Substitutions in a minibinder against an SH2 domain-containing protein

The target is an SH2 domain-containing protein from Spirurina.

Target sequence: MHCRTEWIYPIDENLEKQLRQVAYFCRFAHRNNVISALLEQSEGAFVIRLSESKRKCLALSVRVPFSHNPTGVSHYLIIRNNNGFKLRGSNKYFPSIPMLVTHHSVMPEQLPCRLIFAHWGNRWKCTETNNNYDYPPNDNDDKCSKVGNDNQ

Starting binder sequence: MSKEELERAALEAAREMAKNPLKGADRFFRLLAAALRRGITNISFYDNIEKVFEEMSKSENPENRQQGKETYEYIKWVKEEMEEKERRRR

A model of the two together, with the target as the first chain:
Amino acid sequence: MHCRTEWIYPIDENLEKQLRQVAYFCRFAHRNNVISALLEQSEGAFVIRLSESKRKCLALSVRVPFSHNPTGVSHYLIIRNNNGFKLRGSNKYFPSIPMLVTHHSVMPEQLPCRLIFAHWGNRWKCTETNNNYDYPPNDNDDKCSKVGNDNQ
Amino acid sequence: MSKEELERAALEAAREMAKNPLKGADRFFRLLAAALRRGITNISFYDNIEKVFEEMSKSENPENRQQGKETYEYIKWVKEEMEEKERRRR
């Protein structure tokens, strides 16, 4: 999705403050590290992370059923604009990331399973100062091109 | 954790969020999600949470007031869903 009206660059100060309060936000971890961590978790476990695409969108990475994605992890872009936050492809906007993930833990909508809150503790907070892991380029292209599945 | 302990914890978290939304929202929404997944249909529990956010929607702080209103409207929707689930069980 490349419509400019649906995207808000970069994380502003208020959003960053909010995201630093949640255990599921991962600012700096490499995509492979997120995937490995999610594979250790039950279906529905998730992480919110920065997409390092040119638009710097937020992404939702989810441990999904292998029947949906043989790799066991799917990635979904989160669109932010003046209406709030939504998953790409959805018509539902939410005022905040916590409300978005809470809703999808009860009603999965277009997700293949309900989200669950894994016990991340401080796992994603310790990498901030010494790791400059970025999401690999083209995570949007993975959704738009034929790949193993979700690698969005 | 028993359903009653979860209800108590979620209500406490709602009150914490009403006082300090930046720090309290994550805990409240995580506990609310747990309550919903456990199928808690105790209307008194949802009424008490609704009252917390109704009061928050009257906050003198404009950001807290807006967040209180948004959360209040979401809790109203949740309560209606839980009331419908309870009717279907009868």
């Amino acid at each position: 999705m490349h419509c400019r009206t649906e995207w808000i660059y970069p994380i502003d100060e208020n959003l960053e403050k909010q995201l630093r309060q949640v255990a599921y936000f991962c600012r700096f971890a490499h995509r492979n590290n997120v995937i490995s961590a999610l594979l250790e978790q039950s279906e529905g476990a998730f992480v919110i992370r920065l997409s390092e695409s040119k638009r710097k969108c937020l992404a939702l990475s989810v441990r999904v059923p292998f029947s949906h994605n043989p790799t066991g992890v799917s990635h979904y872009l989160i669109i932010r604009n003046n209406n709030g936050f939504k998953l790409r492809g959805s018509n539902k906007y939410f005022p905040s990331i916590p409300m978005l993930v809470t809703h999808h833990s009860v009603m999965p909508e277009q997700l293949p399973c309900r989200l669950i809150f894994a016990h991340w503790g401080n796992r994603w907070k310790c990498t901030e100062t010494n790791n400059n892991y970025d999401y690999p380029p083209n995570d949007n292209d993975d959704k738009c091109s034929k790949v193993g599945n979700d690698n969005q | 954790m028993s359903k009653e302990e979860l209800e108590r914890a979620a209500l406490e978290a709602a009150r914490e969020m009403a006082k300090n939304p930046l720090k309290g929202a994550d805990r409240f929404f995580r506990l609310l999600a747990a309550a919903l997944r456990r199928g808690i249909t105790n209307i008194s529990f949802y009424d008490n949470i609704e009252k917390v956010f109704e009061e928050m929607s009257k906050s003198e702080n404009p950001e807290n007031r807006q967040q209180g209103k948004e959360t209040y409207e979401y809790i109203k929707w949740v309560k209606e869903e839980m009331e419908e689930k309870e009717r279907r069980r009868r």

All structures and outcomes described here are computed predictions, and none comes from an experiment.

1. Problem: The starting design, the first incumbent, has no reliable placement on the target, so Leu32 in its second helix has no assignable contacts. How does Leu32Met fare? Solution: It scores below the incumbent and is dropped. The longer, more flexible methionine leaves the placement unresolved, so there are no contacts to explain the decline.

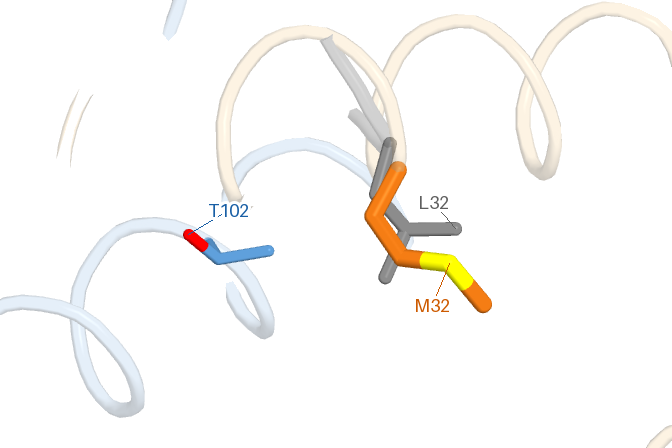
Binder Leu32Met near target Thr102, with the old side chain gray, the new one orange and target residues blue. These views use one predicted model apiece and draw its polar contacts as dashes; only those that persist from model to model count as bonds in the text.

2. Problem: Binder Arg30, also in helix 2, likewise has no defined partner. What does Arg30Tyr do? Solution: The substitution is computed to be unfavorable, and the starting design stays. With an aromatic ring in place of the positive charge, the complex remains uncertain, as does the reason for the outcome.

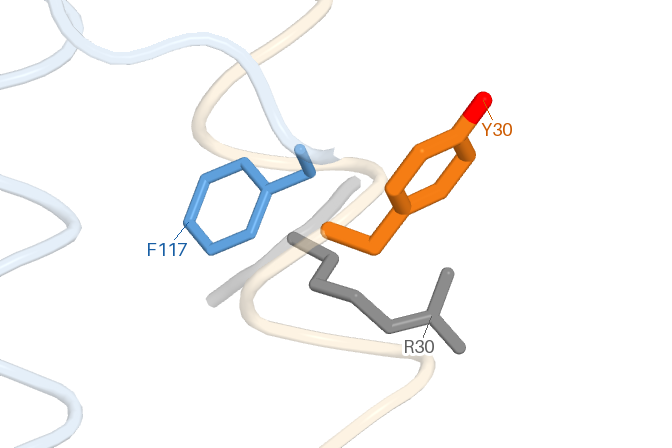
Binder Arg30Tyr near target Phe117.

3. Problem: Phe29Leu shrinks a hydrophobic side chain in binder helix 2 whose contacts are still undefined. How does it compare? Solution: It scores about level with the incumbent and is not kept. Leucine rests against target Pro98, Met99 and Thr102, but reaching this patch brings no clear advantage.

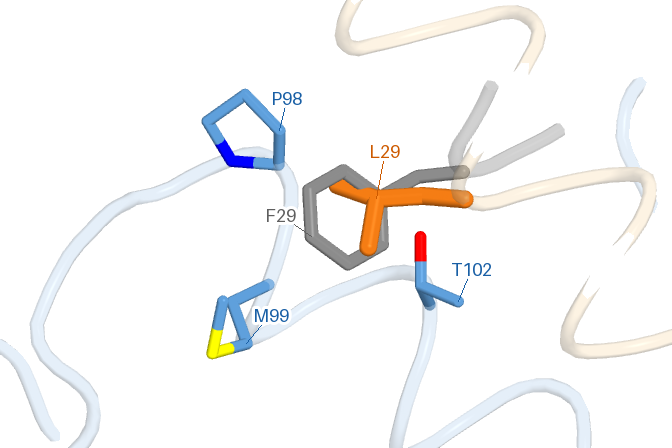
Binder Phe29Leu with target Pro98, Met99 and Thr102.

4. Problem: Binder Ala33 in helix 2 offers only a methyl group and has no established contacts. What follows from Ala33Val? Solution: The variant comes out far ahead in the prediction and becomes the incumbent. Valine packs against target Thr102, Ser105 and Phe117. Its branched, nonpolar side chain probably fills space that alanine leaves empty, helping the helix settle into one position.

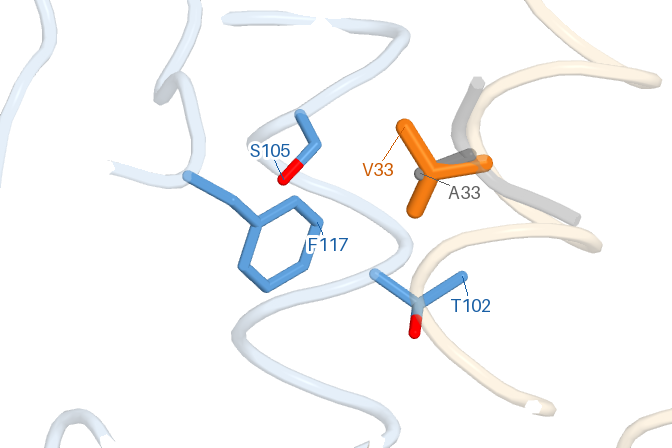
Binder Ala33Val with target Thr102, Ser105 and Phe117.

5. Problem: In the new incumbent, Glu63 of helix 4 only grazes target Asn14 and Lys17. What is the effect of reversing its charge with Glu63Lys? Solution: The variant is inferior by the score, so glutamate stays. The lysine forms a salt bridge with target Glu13 and lies against target Lys17, while binder Glu70 gains a hydrogen bond to target Gln18. These gains do not explain the decline, though bringing two lysines together may carry a cost.

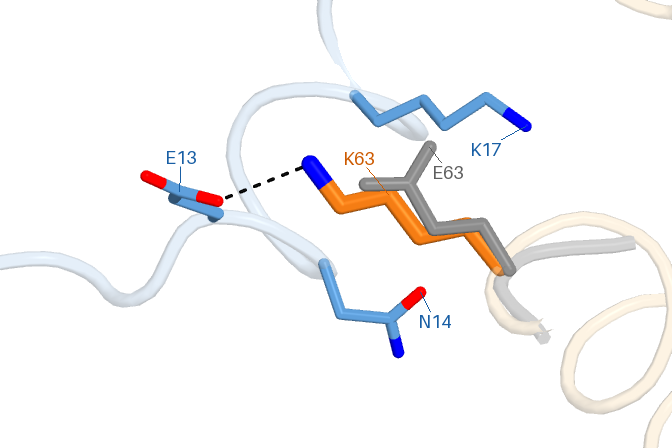
Binder Glu63Lys with target Glu13, Asn14 and Lys17.

6. Problem: Binder Val33 sits against target Thr102, Ser105 and Phe117. How does Val33Ser, which puts a small polar group there, perform? Solution: It comes out behind, and valine is retained. Serine hydrogen-bonds to target Ser105 and still meets Phe117, but no longer packs against Thr102. Binder Phe29 gains contact with target Met99, while binder Arg37, Gln67 and Tyr74 lose their interactions with target Arg114, Gln21 and Thr102, respectively. Since both alanine and serine trail valine, nonpolar bulk seems to matter more here than a hydrogen bond.

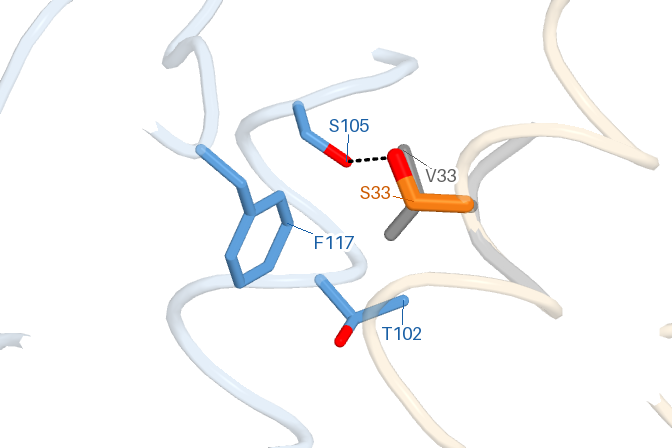
Binder Val33Ser with target Thr102, Ser105 and Phe117.

7. Problem: Arg37 in binder helix 2 lies against target Arg114, placing two positive charges close together. What happens with Arg37Tyr? Solution: It scores far below the incumbent and is discarded. The binder can no longer be placed with confidence. Arginine's reach and flexibility may be worth more than any repulsion costs, and a rigid ring may not fit the same space.

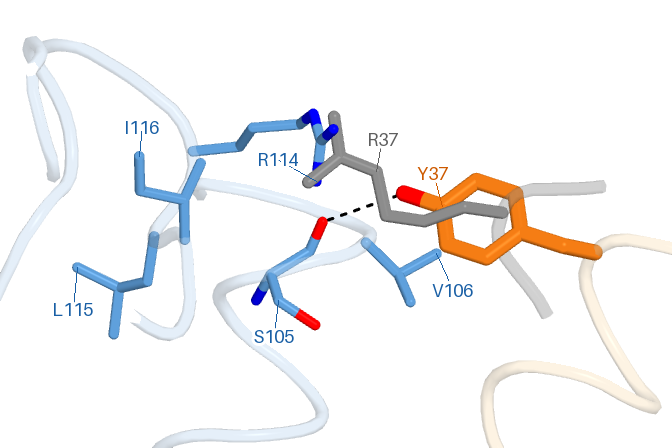
Binder Arg37Tyr with target Ser105, Val106, Arg114, Leu115 and Ile116.

8. Problem: Ala10 in binder helix 1 makes no consistent contact with the target. Does Ala10Leu change anything? Solution: It is computed to be unfavorable, and alanine remains. Leucine finds no steady partner either. Binder Phe29 gains packing against target Met99 and Thr102, but binder Asp26 loses its hydrogen bond to the backbone of target Ala23. The added bulk may act indirectly by shifting the binder's helices.

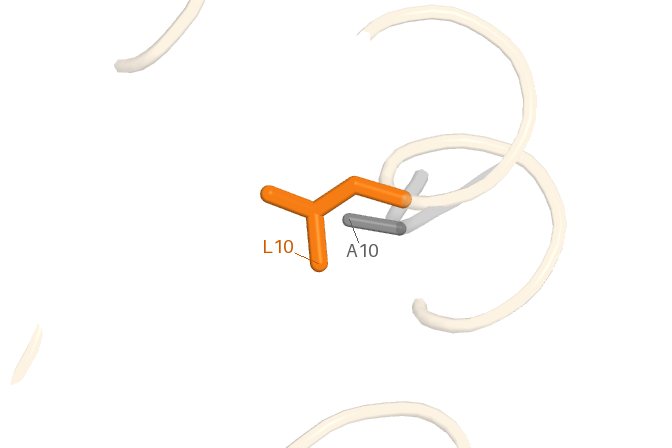
Binder Ala10Leu, with no target residue near enough to be drawn.

9. Problem: Glu70 in binder helix 4 rests on target Pro95. Glu70Gln keeps roughly the same shape without the charge, so how does it compare? Solution: It is far inferior by the score and is set aside. No dependable arrangement of the complex remains. This suggests that the carboxylate matters, although contact with a proline does not explain why.

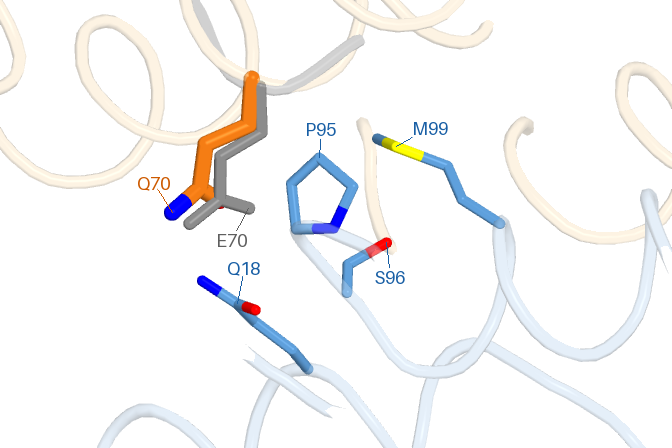
Binder Glu70Gln laid onto the earlier design's pose, with target Gln18, Pro95, Ser96 and Met99.

10. Problem: Glu70Ile replaces the same binder glutamate, beside target Pro95, with a branched hydrophobic residue. What is the result? Solution: The variant falls far behind in the prediction, and Glu70 stays. Its placement is again uncertain. A nonpolar side chain might seem suited to proline, but isoleucine, like glutamine, lacks the negative charge that may be needed here.

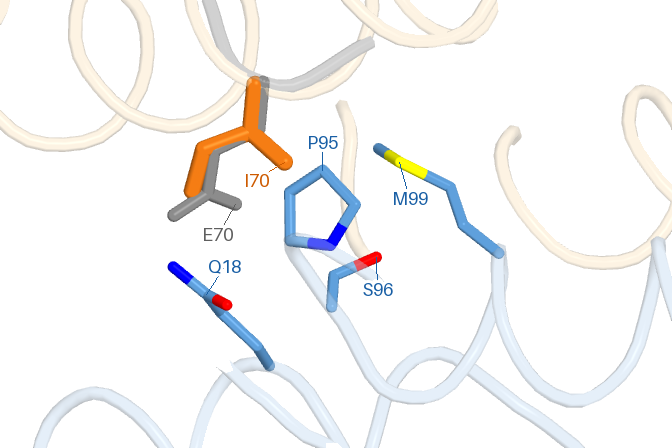
Binder Glu70Ile overlaid on the earlier design's pose, with target Gln18, Pro95, Ser96 and Met99.

11. Problem: Gln67 in binder helix 4 hydrogen-bonds to target Gln21. How does Gln67Asn, which keeps the amide on a shorter stem, fare? Solution: The incumbent scores far above this variant and is retained. The variant has no well-defined docking position. Asparagine may be too short to make the hydrogen bond, and it is also generally less suited to a helix.

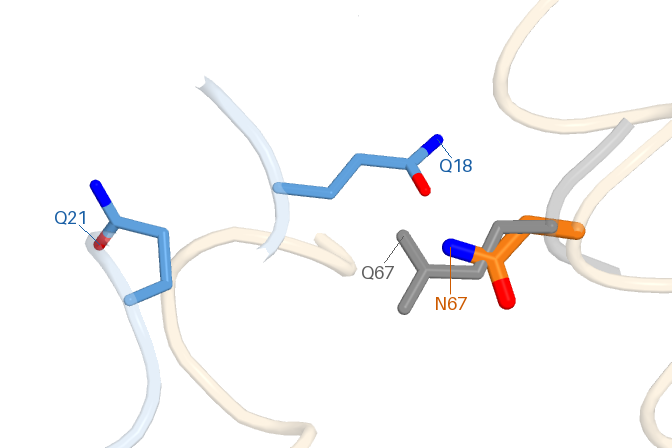
Binder Gln67Asn with target Gln18 and Gln21.

12. Problem: Pro21 in binder helix 2 makes only glancing contact with target Gln21. What does Pro21Gly do? Solution: It is computed to be strongly unfavorable and is not adopted. The binder loses its settled position on the target. Because the original contact is so light, the likelier cause is the backbone: proline restricts it, whereas glycine may loosen this end of the helix.

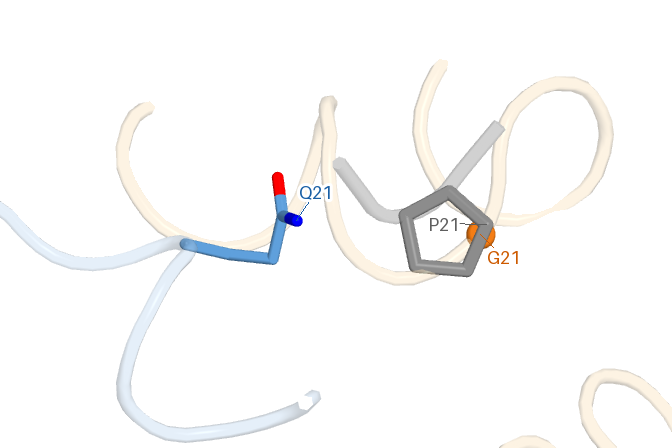
Binder Pro21Gly near target Gln21.

13. Problem: Asp47 in binder helix 3 has no persistent target contact, and Trp77 in binder helix 4 just brushes target His103. How does the double substitution Asp47Glu/Trp77Tyr compare? Solution: It is superior by the score, and both changes join Val33 in the incumbent. Neither new side chain touches the target consistently, but binder Arg30 gains a hydrogen bond to the backbone of target Ala118. The benefit may be indirect, and it cannot be assigned to either substitution alone.

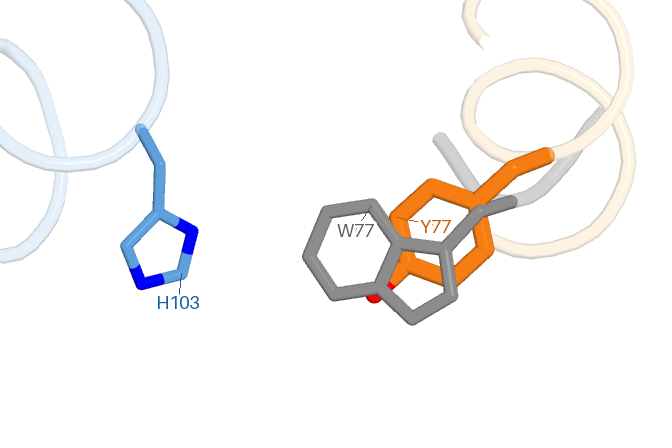
Binder Trp77Tyr near target His103.

14. Problem: Binder Glu70 now lightly touches target Gln18, Pro95, Ser96 and Met99. What comes of placing a large aromatic ring there with Glu70Trp? Solution: It scores far below the incumbent and is rejected. The complex has no reliable geometry. Crowding could contribute, but the feature shared by glutamine, isoleucine and tryptophan is the missing charge, which remains the simplest inference.

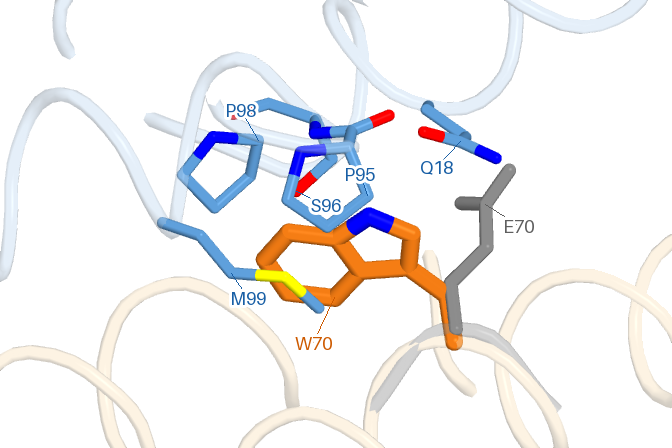
Binder Glu70Trp laid onto the earlier design's pose, with target Gln18, Pro95, Ser96, Pro98 and Met99.

15. Problem: Tyr74 in binder helix 4 lies against target Met99 and Thr102. What is the effect of removing its hydroxyl with Tyr74Phe? Solution: The variant comes out far ahead and becomes the incumbent. Phenylalanine keeps both contacts and adds target Phe94. Binder Leu22 gains packing against target Lys17 and Gln18, as does binder Phe29 against target Met99. Meanwhile, binder Pro21 loses its packing against target Gln21, and binder Asp26 and Arg30 lose their hydrogen bonds to the target backbone at Ala23 and Ala118. A plain ring probably suits this largely nonpolar patch because burying a hydroxyl without a partner is costly.

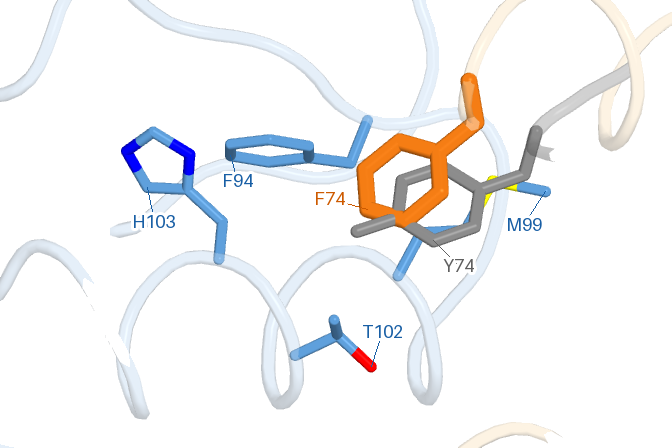
Binder Tyr74Phe with target Phe94, Met99, Thr102 and His103.

The best design overall carries Ala33Val/Asp47Glu/Tyr74Phe/Trp77Tyr. It scores far above the starting design, and its interface is predicted with confidence.

Final binder sequence: MSKEELERAALEAAREMAKNPLKGADRFFRLLVAALRRGITNISFYENIEKVFEEMSKSENPENRQQGKETYEFIKYVKEEMEEKERRRR

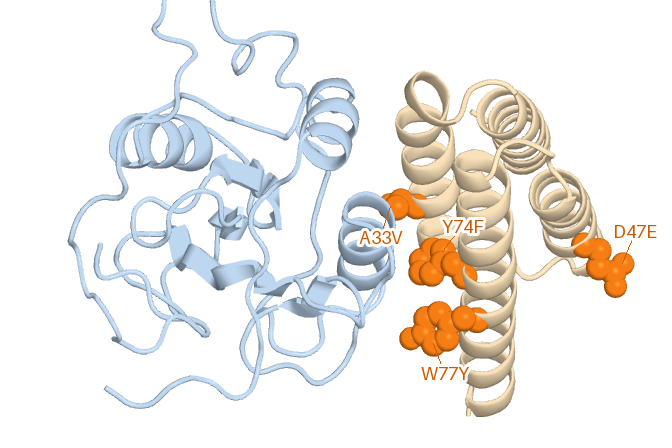
The whole final complex, with the target pale blue, the binder pale orange and the side chains that differ from the start shown as orange spheres.

The predictions favor a binder whose helices 2 and 4 present nonpolar side chains to the target surface around Met99 and Thr102. The clearest preferences are valine at binder position 33, against target Thr102, Ser105 and Phe117, and phenylalanine at binder position 74, against target Phe94, Met99 and Thr102. Binder Phe29 extends this core to target Pro98 and Met99, while binder Leu32 and Leu36 cover target Thr102 and Val106, respectively.

Around that core, the modelled interface places binder Leu22 against target Lys17, Gln18 and Gln21, and binder Asp26, Arg30 and Glu81 against target Val22, Phe117 and Met107, respectively. In the final complex, binder Tyr77 hydrogen-bonds to target His103, though its benefit is seen only together with Asp47Glu. The predictions also favor keeping four original binder residues: Arg37, which ends up hydrogen-bonded to the backbone of target Ser105, the negatively charged Glu70 beside target Pro95, the long amide of Gln67 and the rigid Pro21.

On the binder, the predictions disfavor alanine or serine at 33, a ring hydroxyl at 74, the neutral replacements tried at 70, tyrosine at 37, a shorter amide at 67 and glycine at 21, along with lysine at 63 and leucine at 10. At the center of this site, they favor close nonpolar packing even when it comes at the expense of hydrogen bonds.